# Designing a minibinder against KaiB

The target is the circadian clock protein KaiB from Persicimonas caeni.

Target sequence: MSVNVNSASDVSTSSKNLHVAGDTPAGTRPMNKPSDQTLQLRLYVAPNSRASTLARRNLETALDILQPHEADVEVVDVTEHPRRAARDGALVTPLLVRVQPEPRRKVGGTLEDQKSLLAVLSGLS

Starting binder sequence: SEEEEERAVENFVRTVEKDPNLRKEVKKLGITEEELKGIAKQAYAQYGIGEEELKKIFADLNQFRFFLIVLKFVLREEEEERRRRRRR

Predicted starting complex, target first:
């Protein structure tokens, strides 16, 4: 019969077209977020500090070697963000904090021991 | 323990008072004697700062200055927060 009127029912049936299961068939569900596997780092630094400059450079070098699929790296100036520094116990800088993967790890100093740094960044220690 | 905390605070303050360079940094930052004790207490009790980390902090004036900056900010911010809550 004139179910065609119902096709004009674009409105209501449009919402029923929302059963458009087809919109995401298989809905290749967006893969779970990389956040589950992300390397998350904070490097606490101080301004005008050679040690902080060296730590930053050494971290960058280690990341270039490791080539992590996804990394979230944040450089935090303790004089601009003293509350964040206090929360992570960054009372001596430079301090690298691996927030992810668990467990949290902290590495102080200039990060010149590349083998130790790579072990921390890769989760081996 | 409270006794270990008291000793740690006393040792910290004494170390600063005996070293003119450390005293100068405290003065530059406008830190009062009472605040210095509070900083020492907080470092020990809240952050677990022990003798090894204190050695590093005292040995490098830049480290000492930044250590003071962070804890001074935290102490004063906590006092402001308490005052705001009391005014409610």
């Amino acid at each position: 019969m004139s179910v065609n009127v119902n096709s004009a029912s674009d409105v209501s049936t449009s919402s029923k077209n929302l059963h458009v299961a087809g919109d995401t068939p298989a809905g290749t569900r967006p893969m779970n977020k990389p956040s589950d596997q992300t390397l998350q780092l904070r490097l606490y630094v101080a301004p005008n500090s050679r040690a902080s400059t060296l730590a930053r450079r050494n971290l960058e070098t280690a990341l270039d070697i490791l080539q992590p699929h996804e990394a979230d790296v944040e450089v935090v100036d303790v004089t601009e963000h003293p509350r964040r520094a206090a929360r992570d116990g960054a009372l001596v800088t430079p301090l690298l904090v691996r927030v992810q993967p668990e467990p949290r790890r902290k590495v102080g100093g200039t990060l010149e021991d590349q083998k130790s740094l790579l072990a921390v960044l890769s989760g081996l220690s | 323990s409270e006794e270990e905390e008291e000793r740690a605070v006393e040792n910290f303050v004494r170390t600063v008072e005996k070293d003119p360079n450390l005293r100068k940094e405290v003065k530059k930052l406008g830190i009062t004697e009472e605040e210095l004790k509070g900083i020492a207490k907080q470092a020990y009790a809240q952050y677990g700062i022990g003798e090894e980390e204190l050695k590093k902090i005292f040995a490098d004036l830049n480290q000492f200055r930044f250590f003071l900056i962070v804890l001074k900010f935290v102490l004063r911010e906590e006092e402001e927060e308490r005052r705001r809550r009391r005014r409610r």

All structures here are computer models, and all effects on binding are predicted from them rather than measured.

## Gln42→Ile

The binder's Gln42, in helix 3, makes no consistent contact with the target. The Gln42→Ile variant is predicted to leave the binder far better able to bind. Isoleucine makes no consistent contact either, and the binder's Tyr47 loses touch with target Ala86, so the contacts do not explain the gain. This variant becomes the parent sequence, on which further swaps are made.

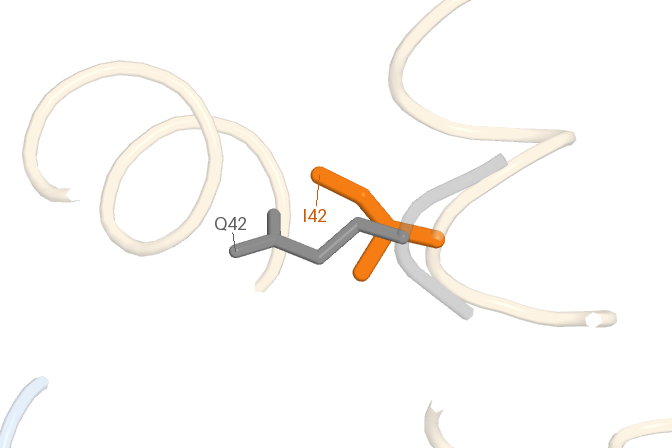
Gln42→Ile, with the old side chain in gray and the new in orange; target residues, blue in close-ups, are too distant to appear. In every panel, a dashed line is a polar contact in that particular model; a bond that most other predictions lack is treated as absent in the text.

## Val70→Ile

Val70, in binder helix 5, rests against target Ala85, Ala86 and Leu91. The prediction classes the swap to isoleucine as affinity-reducing. Ile70 keeps Ala86 and Leu91 but loses Ala85, suggesting that its extra carbon fits poorly among its present neighbors. Valine stays.

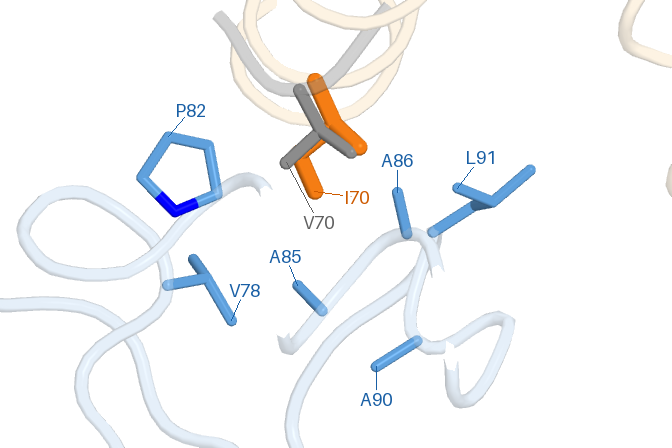
Val70→Ile beside target Ala85, Ala86 and Leu91.

## Ile49→Ser/Phe66→Met/Val70→Leu/Phe73→Leu

The binder's loop residue Ile49 touches target Leu91, as does Val70. In helix 5, Phe66 covers target Ala46, Pro47, Val78 and Thr79, and Phe73 meets Pro82 and Arg83. With all four replaced, predicted binding deteriorates sharply. No reliable bound arrangement emerges, perhaps because so much nonpolar surface changes at once. The parent sequence stands.

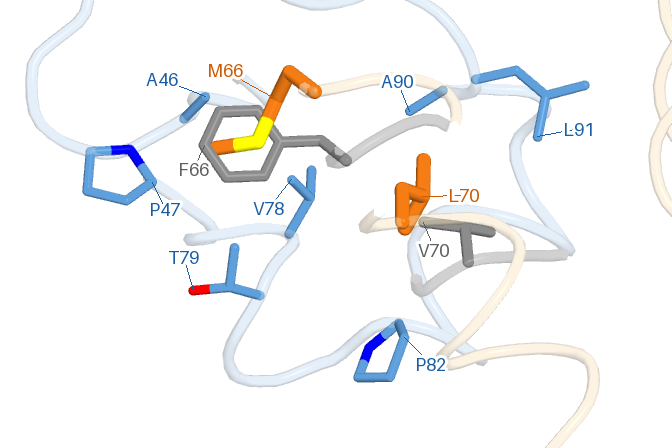
Phe66→Met/Val70→Leu near target Ala46, Val78, Pro82 and Leu91.

## Ala8→Val/Phe66→Met/Val70→Ile/Phe73→Ala

The same helix 5 positions, facing target Ala46, Leu91 and Pro82 respectively, change along with Ala8, which lies off the interface in helix 1. Modelled binding goes up, and this becomes the parent sequence.

Val8 stays off the interface, Met66 holds target Ala46, Val78 and Thr79, and Ala73 keeps only Pro82. Ile70 now spans target Val78, Pro82, Ala85, Ala86 and Leu91. The binder's Tyr47 regains Ala86, though its Glu77 loses a salt bridge to target Arg83. Since Ile70 alone is unfavorable, trimming the neighboring rings may give it room to settle, but no single swap can take the credit.

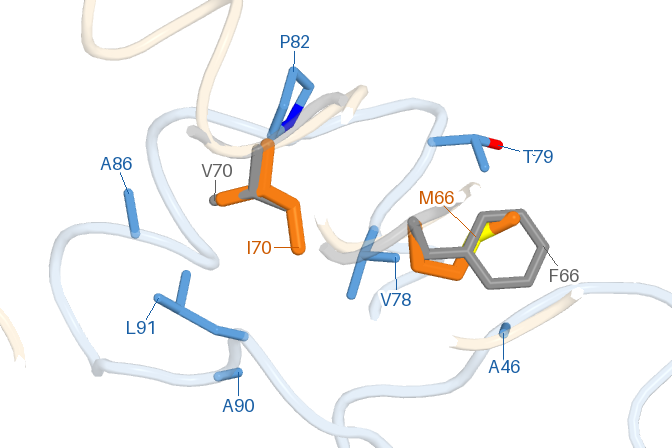
Phe66→Met/Val70→Ile near target Ala46, Val78, Pro82 and Leu91.

## Lys24→Arg

Lys24, in binder helix 2, does not engage the target. The arginine variant is expected to bind about as well as the parent sequence. It keeps the positive charge, adds no contact and is not retained.

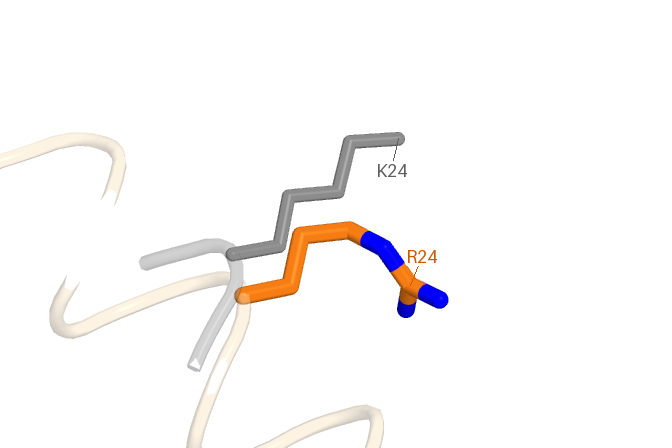
Lys24→Arg, with no target residue nearby.

## Ile49→Val/Ile70→Thr/Glu80→Ala

Both binder isoleucines touch target Leu91, while Glu80 in helix 5 has no regular partner. The variant is computed to be strongly affinity-reducing and is dropped. Val49 only grazes Leu91, Thr70 loses target Val78 and Pro82, and Ala80 stays free. Shorter side chains, one of them polar, probably cover this hydrophobic patch less well.

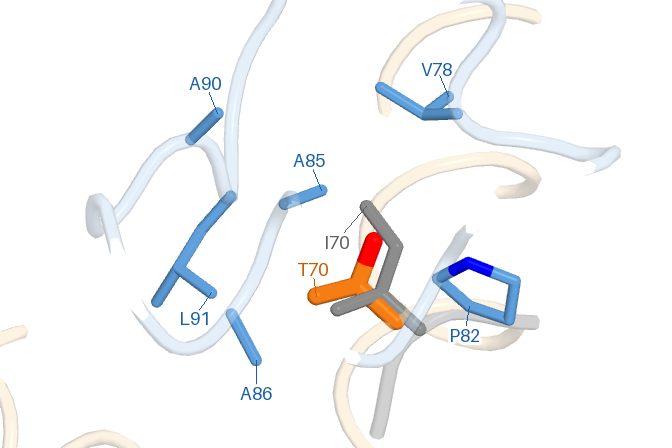
Ile70→Thr among target Val78, Pro82, Ala85, Ala86 and Leu91.

## Ile49→Val/Met66→Ile/Ile70→Ser

The same isoleucines against target Leu91 change with Met66, which lies on target Ala46, Val78 and Thr79. Predicted binding deteriorates greatly, so the parent sequence stays. Val49 again skims Leu91, and Ile66 loses Thr79. Ser70 hydrogen-bonds to the backbone of target Ala90 but keeps only Leu91 of its former partners. The hydrogen bond apparently cannot repay the lost nonpolar contact.

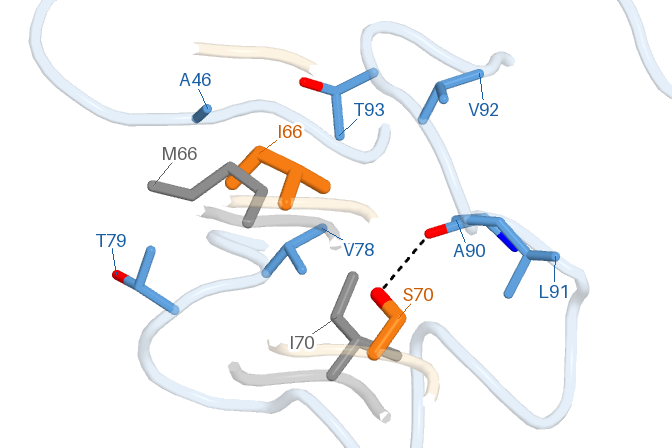
Met66→Ile/Ile70→Ser near target Ala46, Val78, Ala90 and Leu91.

## Tyr47→Arg/Glu53→Lys/Asn62→Gly/Glu77→Asn

Tyr47, in binder helix 3, lies across target Ala86, Gly89 and Leu91 and hydrogen-bonds to the Ala86 backbone. In helix 5, Asn62 bonds to the backbone of target Pro47 and Asn48, and Glu77 brushes Arg83. Glu53, in helix 4, has no partner. With these swaps, modelled binding is far down, and none is kept.

Arg47 and Gly62 both disengage. Those losses likely outweigh the new contact of Lys53 with target Val92 and the hydrogen bond from Asn77 to target Arg83.

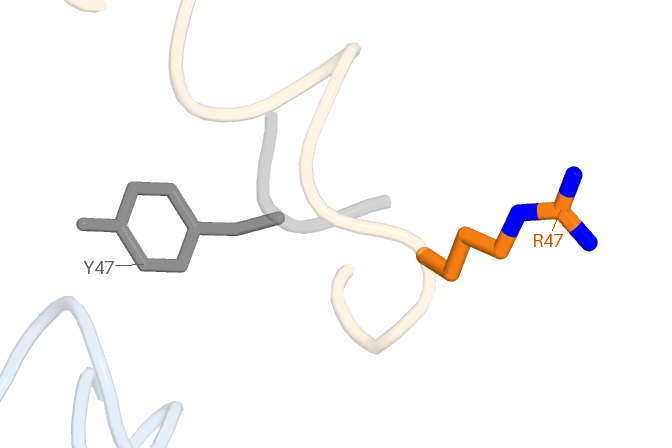
Tyr47→Arg, with the old binder overlaid on the new pose and no target residue in range.

## Phe67→Tyr

Phe67, in binder helix 5, only just reaches target Leu91. The tyrosine variant is predicted to leave the binder about as able to bind as before. Tyr67 sits more fully against Leu91, and binder Glu77 against target Arg83, without evident benefit. The swap is not kept.

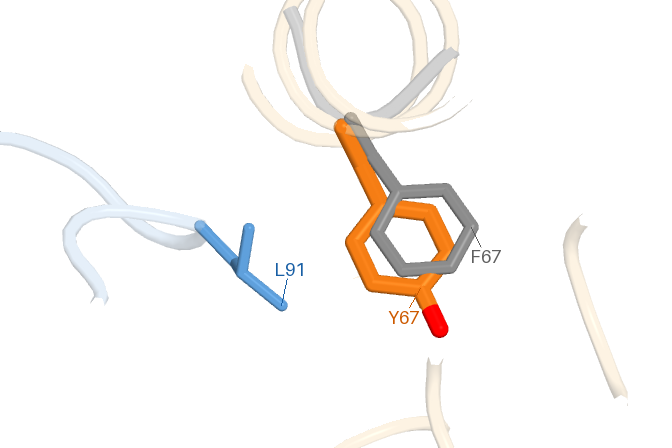
Phe67→Tyr beside target Leu91.

## Ile49→Pro

Ile49 reaches from the binder's loop to target Leu91. Proline here is predicted to be strongly affinity-reducing and is discarded. It loses Leu91, and nearby Tyr47 loses its hydrogen bond and its contacts with target Ala86 and Gly89. Proline's constrained backbone may reshape the loop and displace the tyrosine.

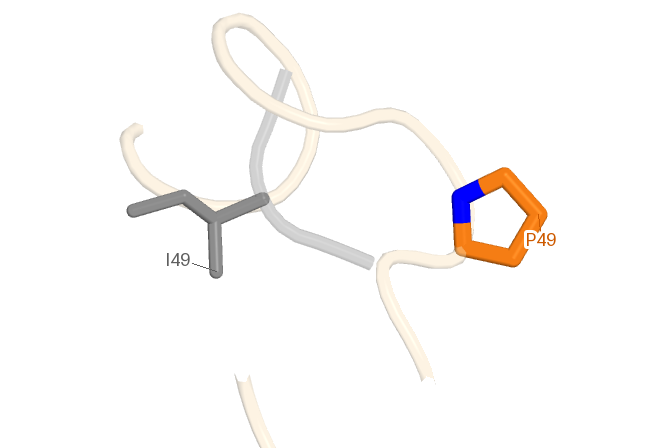
Ile49→Pro, with the old binder overlaid on the new pose and no target residue in range.

## Tyr47→His/Asn62→Ser/Ile70→Met/Glu77→Asp

The binder's Tyr47 and Asn62 bond to the target backbone, Ile70 fills the hydrophobic patch, and Glu77 grazes target Arg83. Computed binding deteriorates versus the parent sequence, which stays. His47 keeps only target Leu91, and Ser62 detaches. Met70 still covers much of the patch and Asp77 forms a salt bridge with Arg83, so the lost backbone hydrogen bonds are a plausible cause.

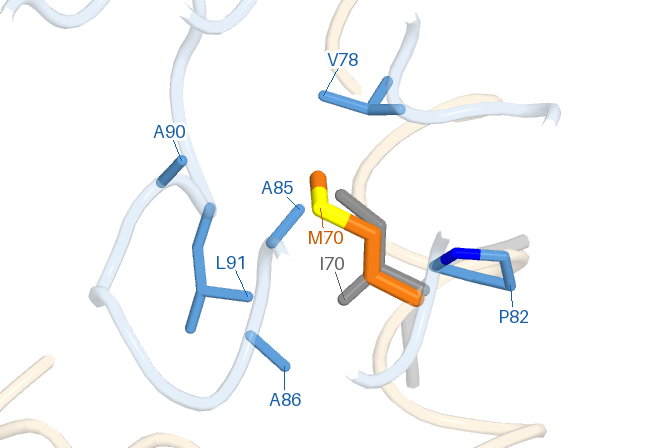
Ile70→Met among target Val78, Pro82, Ala85, Ala90 and Leu91.

## Ile49→Leu/Gln63→Glu/Glu77→Asp

Gln63, in binder helix 5, hydrogen-bonds to the backbone of target Thr93, while Ile49 and Glu77 face target Leu91 and Arg83. Predicted binding is far down, and the variant is set aside. Yet Leu49 keeps Leu91, Glu63 adds a hydrogen bond to Thr93, and Asp77 pairs with Arg83. These contacts do not explain the drop, though partly burying a charge at position 63 could be costly.

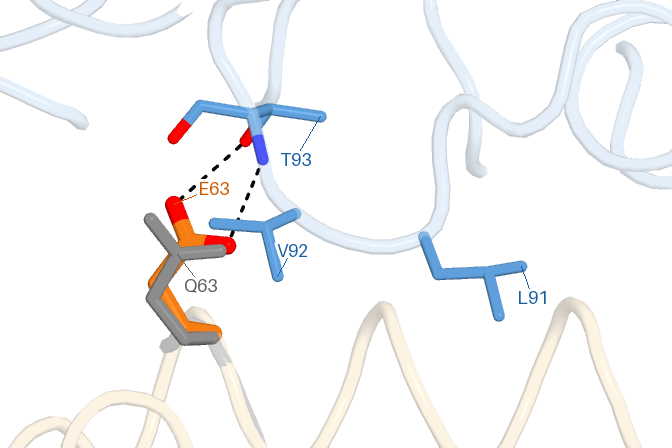
Gln63→Glu beside target Leu91, Val92 and Thr93.

## Ile57→Trp

Ile57, in binder helix 4, leans on target Val92. The tryptophan variant is expected to leave the binder less able to bind. Trp57 reaches both Val92 and Leu91, but binder Ile49 loses Leu91 and Tyr47 no longer rests on target Ala86 and Gly89. The large ring seems to crowd its neighbors, and isoleucine stays.

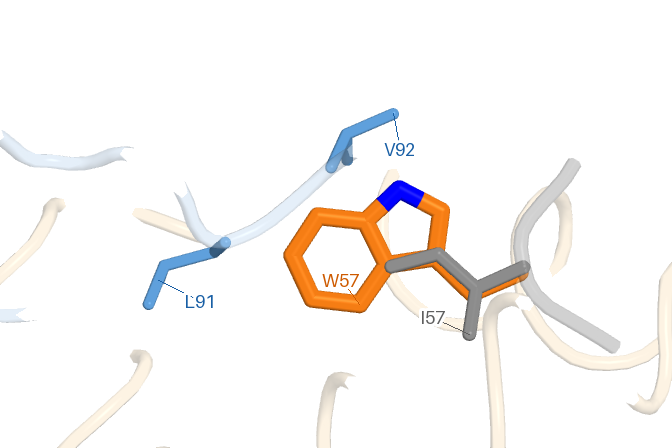
Ile57→Trp beside target Leu91 and Val92.

## Gln63→Glu/Leu71→Tyr/Ala73→Val

These binder residues in helix 5 contact target Thr93, Leu91 and Pro82, respectively. The prediction classes the variant as strongly affinity-reducing, and it is dropped. The binder cannot be placed with confidence, so the effects of added charge and added bulk remain unresolved.

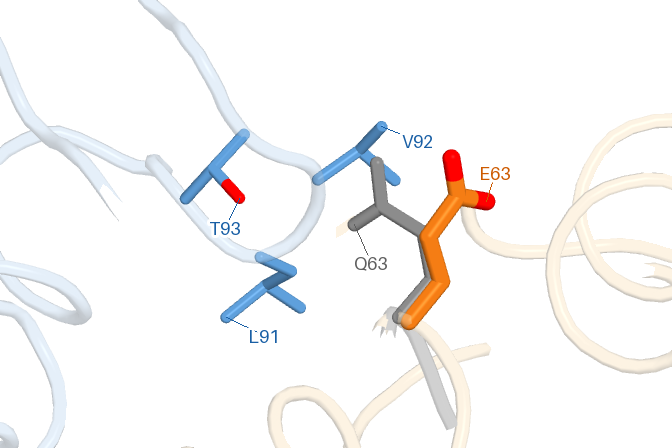
Gln63→Glu near target Leu91, Val92 and Thr93, with the variant overlaid on the earlier pose.

## Ile70→Trp

The binder's Ile70 nestles among target Val78, Pro82, Ala85, Ala86 and Leu91. With tryptophan, modelled binding deteriorates severely. No dependable pose results, probably because the ring is too large for this site. The parent sequence stands.

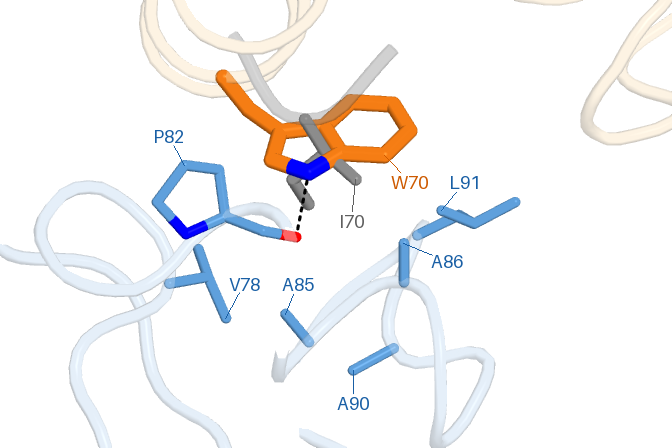
Ile70→Trp with target Val78, Pro82, Ala85, Ala86 and Leu91.

## Glu35→Asp/Phe67→Leu/Arg76→Glu

The binder's Phe67 skims target Leu91, while Glu35 in helix 3 and Arg76 in helix 5 have no lasting contacts. Predicted binding goes up, making this the parent sequence.

Leu67 settles against Leu91, and Asp35 remains off the interface. Target Arg83 now brushes the binder's Glu76, rests against Glu77 and forms a salt bridge with Glu80. A better aliphatic fit and a more negative surface near the arginine may both help, but their effects cannot be separated.

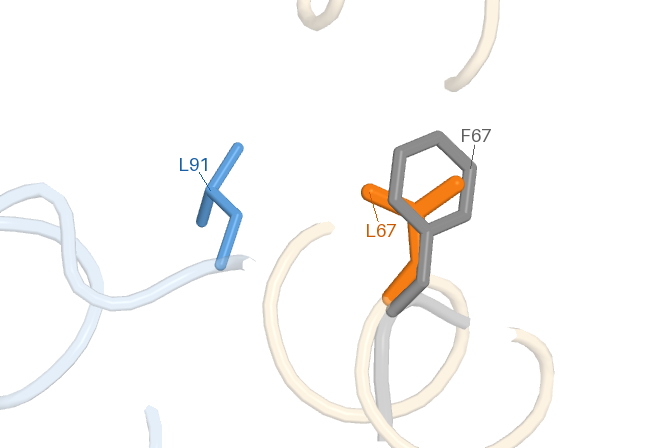
Phe67→Leu beside target Leu91.

## Lys18→Gly/Gln46→Lys/Arg86→Gly

These binder residues, in helices 1, 3 and 5, have no regular target partners. The variant is predicted to leave the binder roughly as able to bind. The replacements also stay off the interface and are not retained.

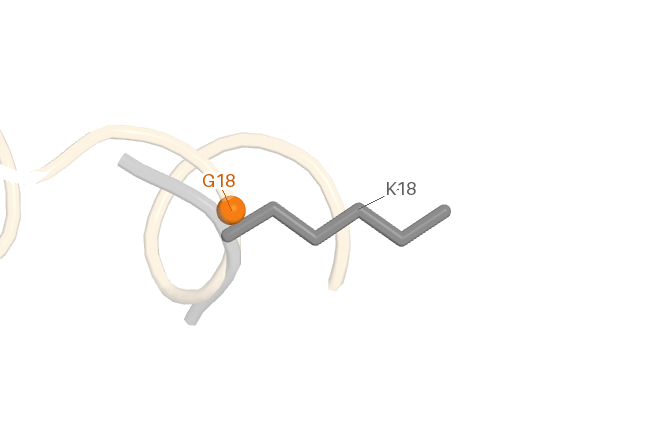
Lys18→Gly, with no target residue nearby.

## Leu54→Met

Leu54, in binder helix 4, makes no persistent target contact. The swap is computed to be essentially affinity-neutral. Methionine is similarly nonpolar and also finds no target partner, and the parent sequence stays.

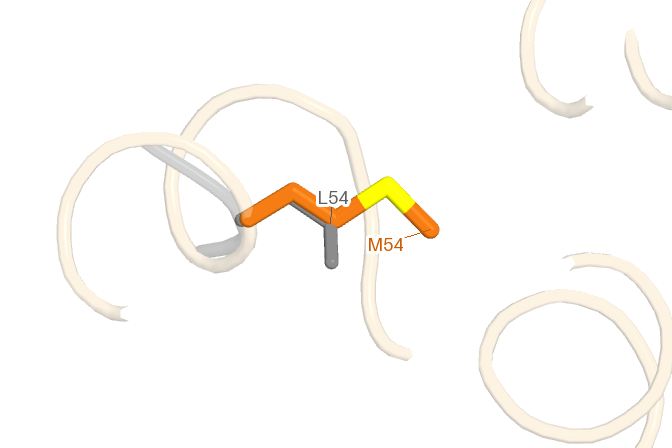
Leu54→Met, with no target residue close enough to show.

## Ala73→Lys

Ala73, in binder helix 5, sits against target Pro82. With lysine, predicted binding deteriorates sharply. Lys73 keeps Pro82 but brings positive charge beside target Arg83, whose salt bridge shifts from binder Glu80 to Glu77. Met66 also loses a contact with target Pro47. Charge repulsion is the likely cause, and alanine stays.

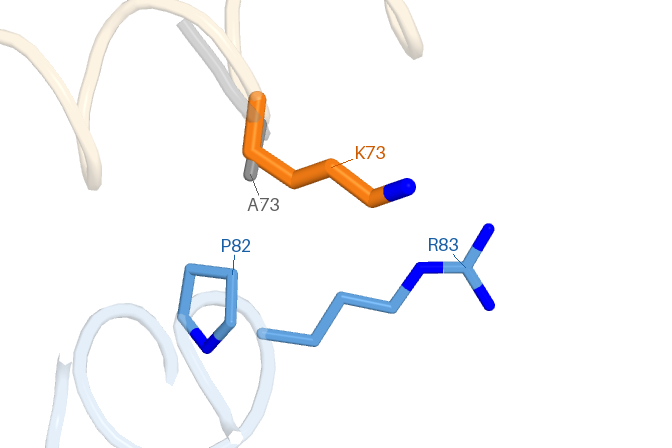
Ala73→Lys beside target Pro82 and Arg83.

## The resulting design and what KaiB favors

The best design carries Ala8→Val/Glu35→Asp/Gln42→Ile/Phe66→Met/Phe67→Leu/Val70→Ile/Phe73→Ala/Arg76→Glu. Its interface is modelled with confidence, and it is predicted to bind far better than the starting binder.

Final sequence: SEEEEERVVENFVRTVEKDPNLRKEVKKLGITEEDLKGIAKIAYAQYGIGEEELKKIFADLNQFRMLLIILKAVLEEEEEERRRRRRR

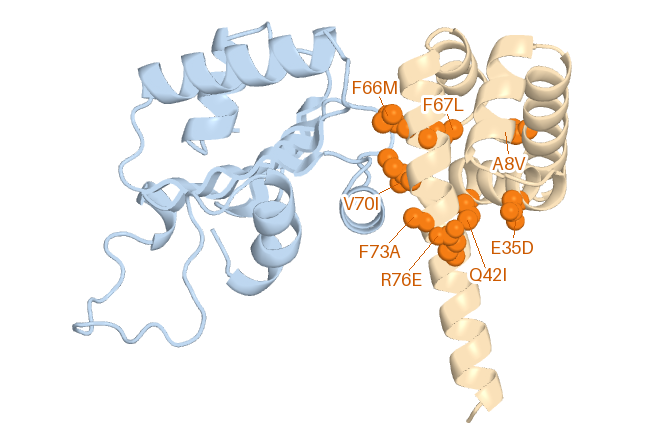
The final complex, with the target in pale blue, the binder in pale orange and the side chains changed from the start as orange spheres.

The predictions favor a close hydrophobic fit around target Leu91, supplied by the binder's Tyr47, Ile49, Leu67, Ile70 and Leu71. Binder Ile57 extends it to target Val92, and Met66 to Ala46, Pro47, Val78 and Thr79. Position 70 suits a medium, branched, nonpolar side chain, with isoleucine favored only in the combination that includes Met66 and a small Ala73. Ile42 is also strongly favored, for reasons the contacts do not reveal.

Around this core, the favored designs keep uncharged hydrogen-bonding side chains on the target backbone: binder Tyr47 to Ala86, Asn62 to Pro47 and Asn48, and Gln63 to Thr93. They also present acidic residues to target Arg83.

The predictions disfavor tryptophan at binder positions 57 and 70, proline at 49 and lysine at 73. They likewise disfavor combinations that shorten Ile49, make position 70 small and polar, replace Tyr47 and Asn62, or put a negative charge at position 63.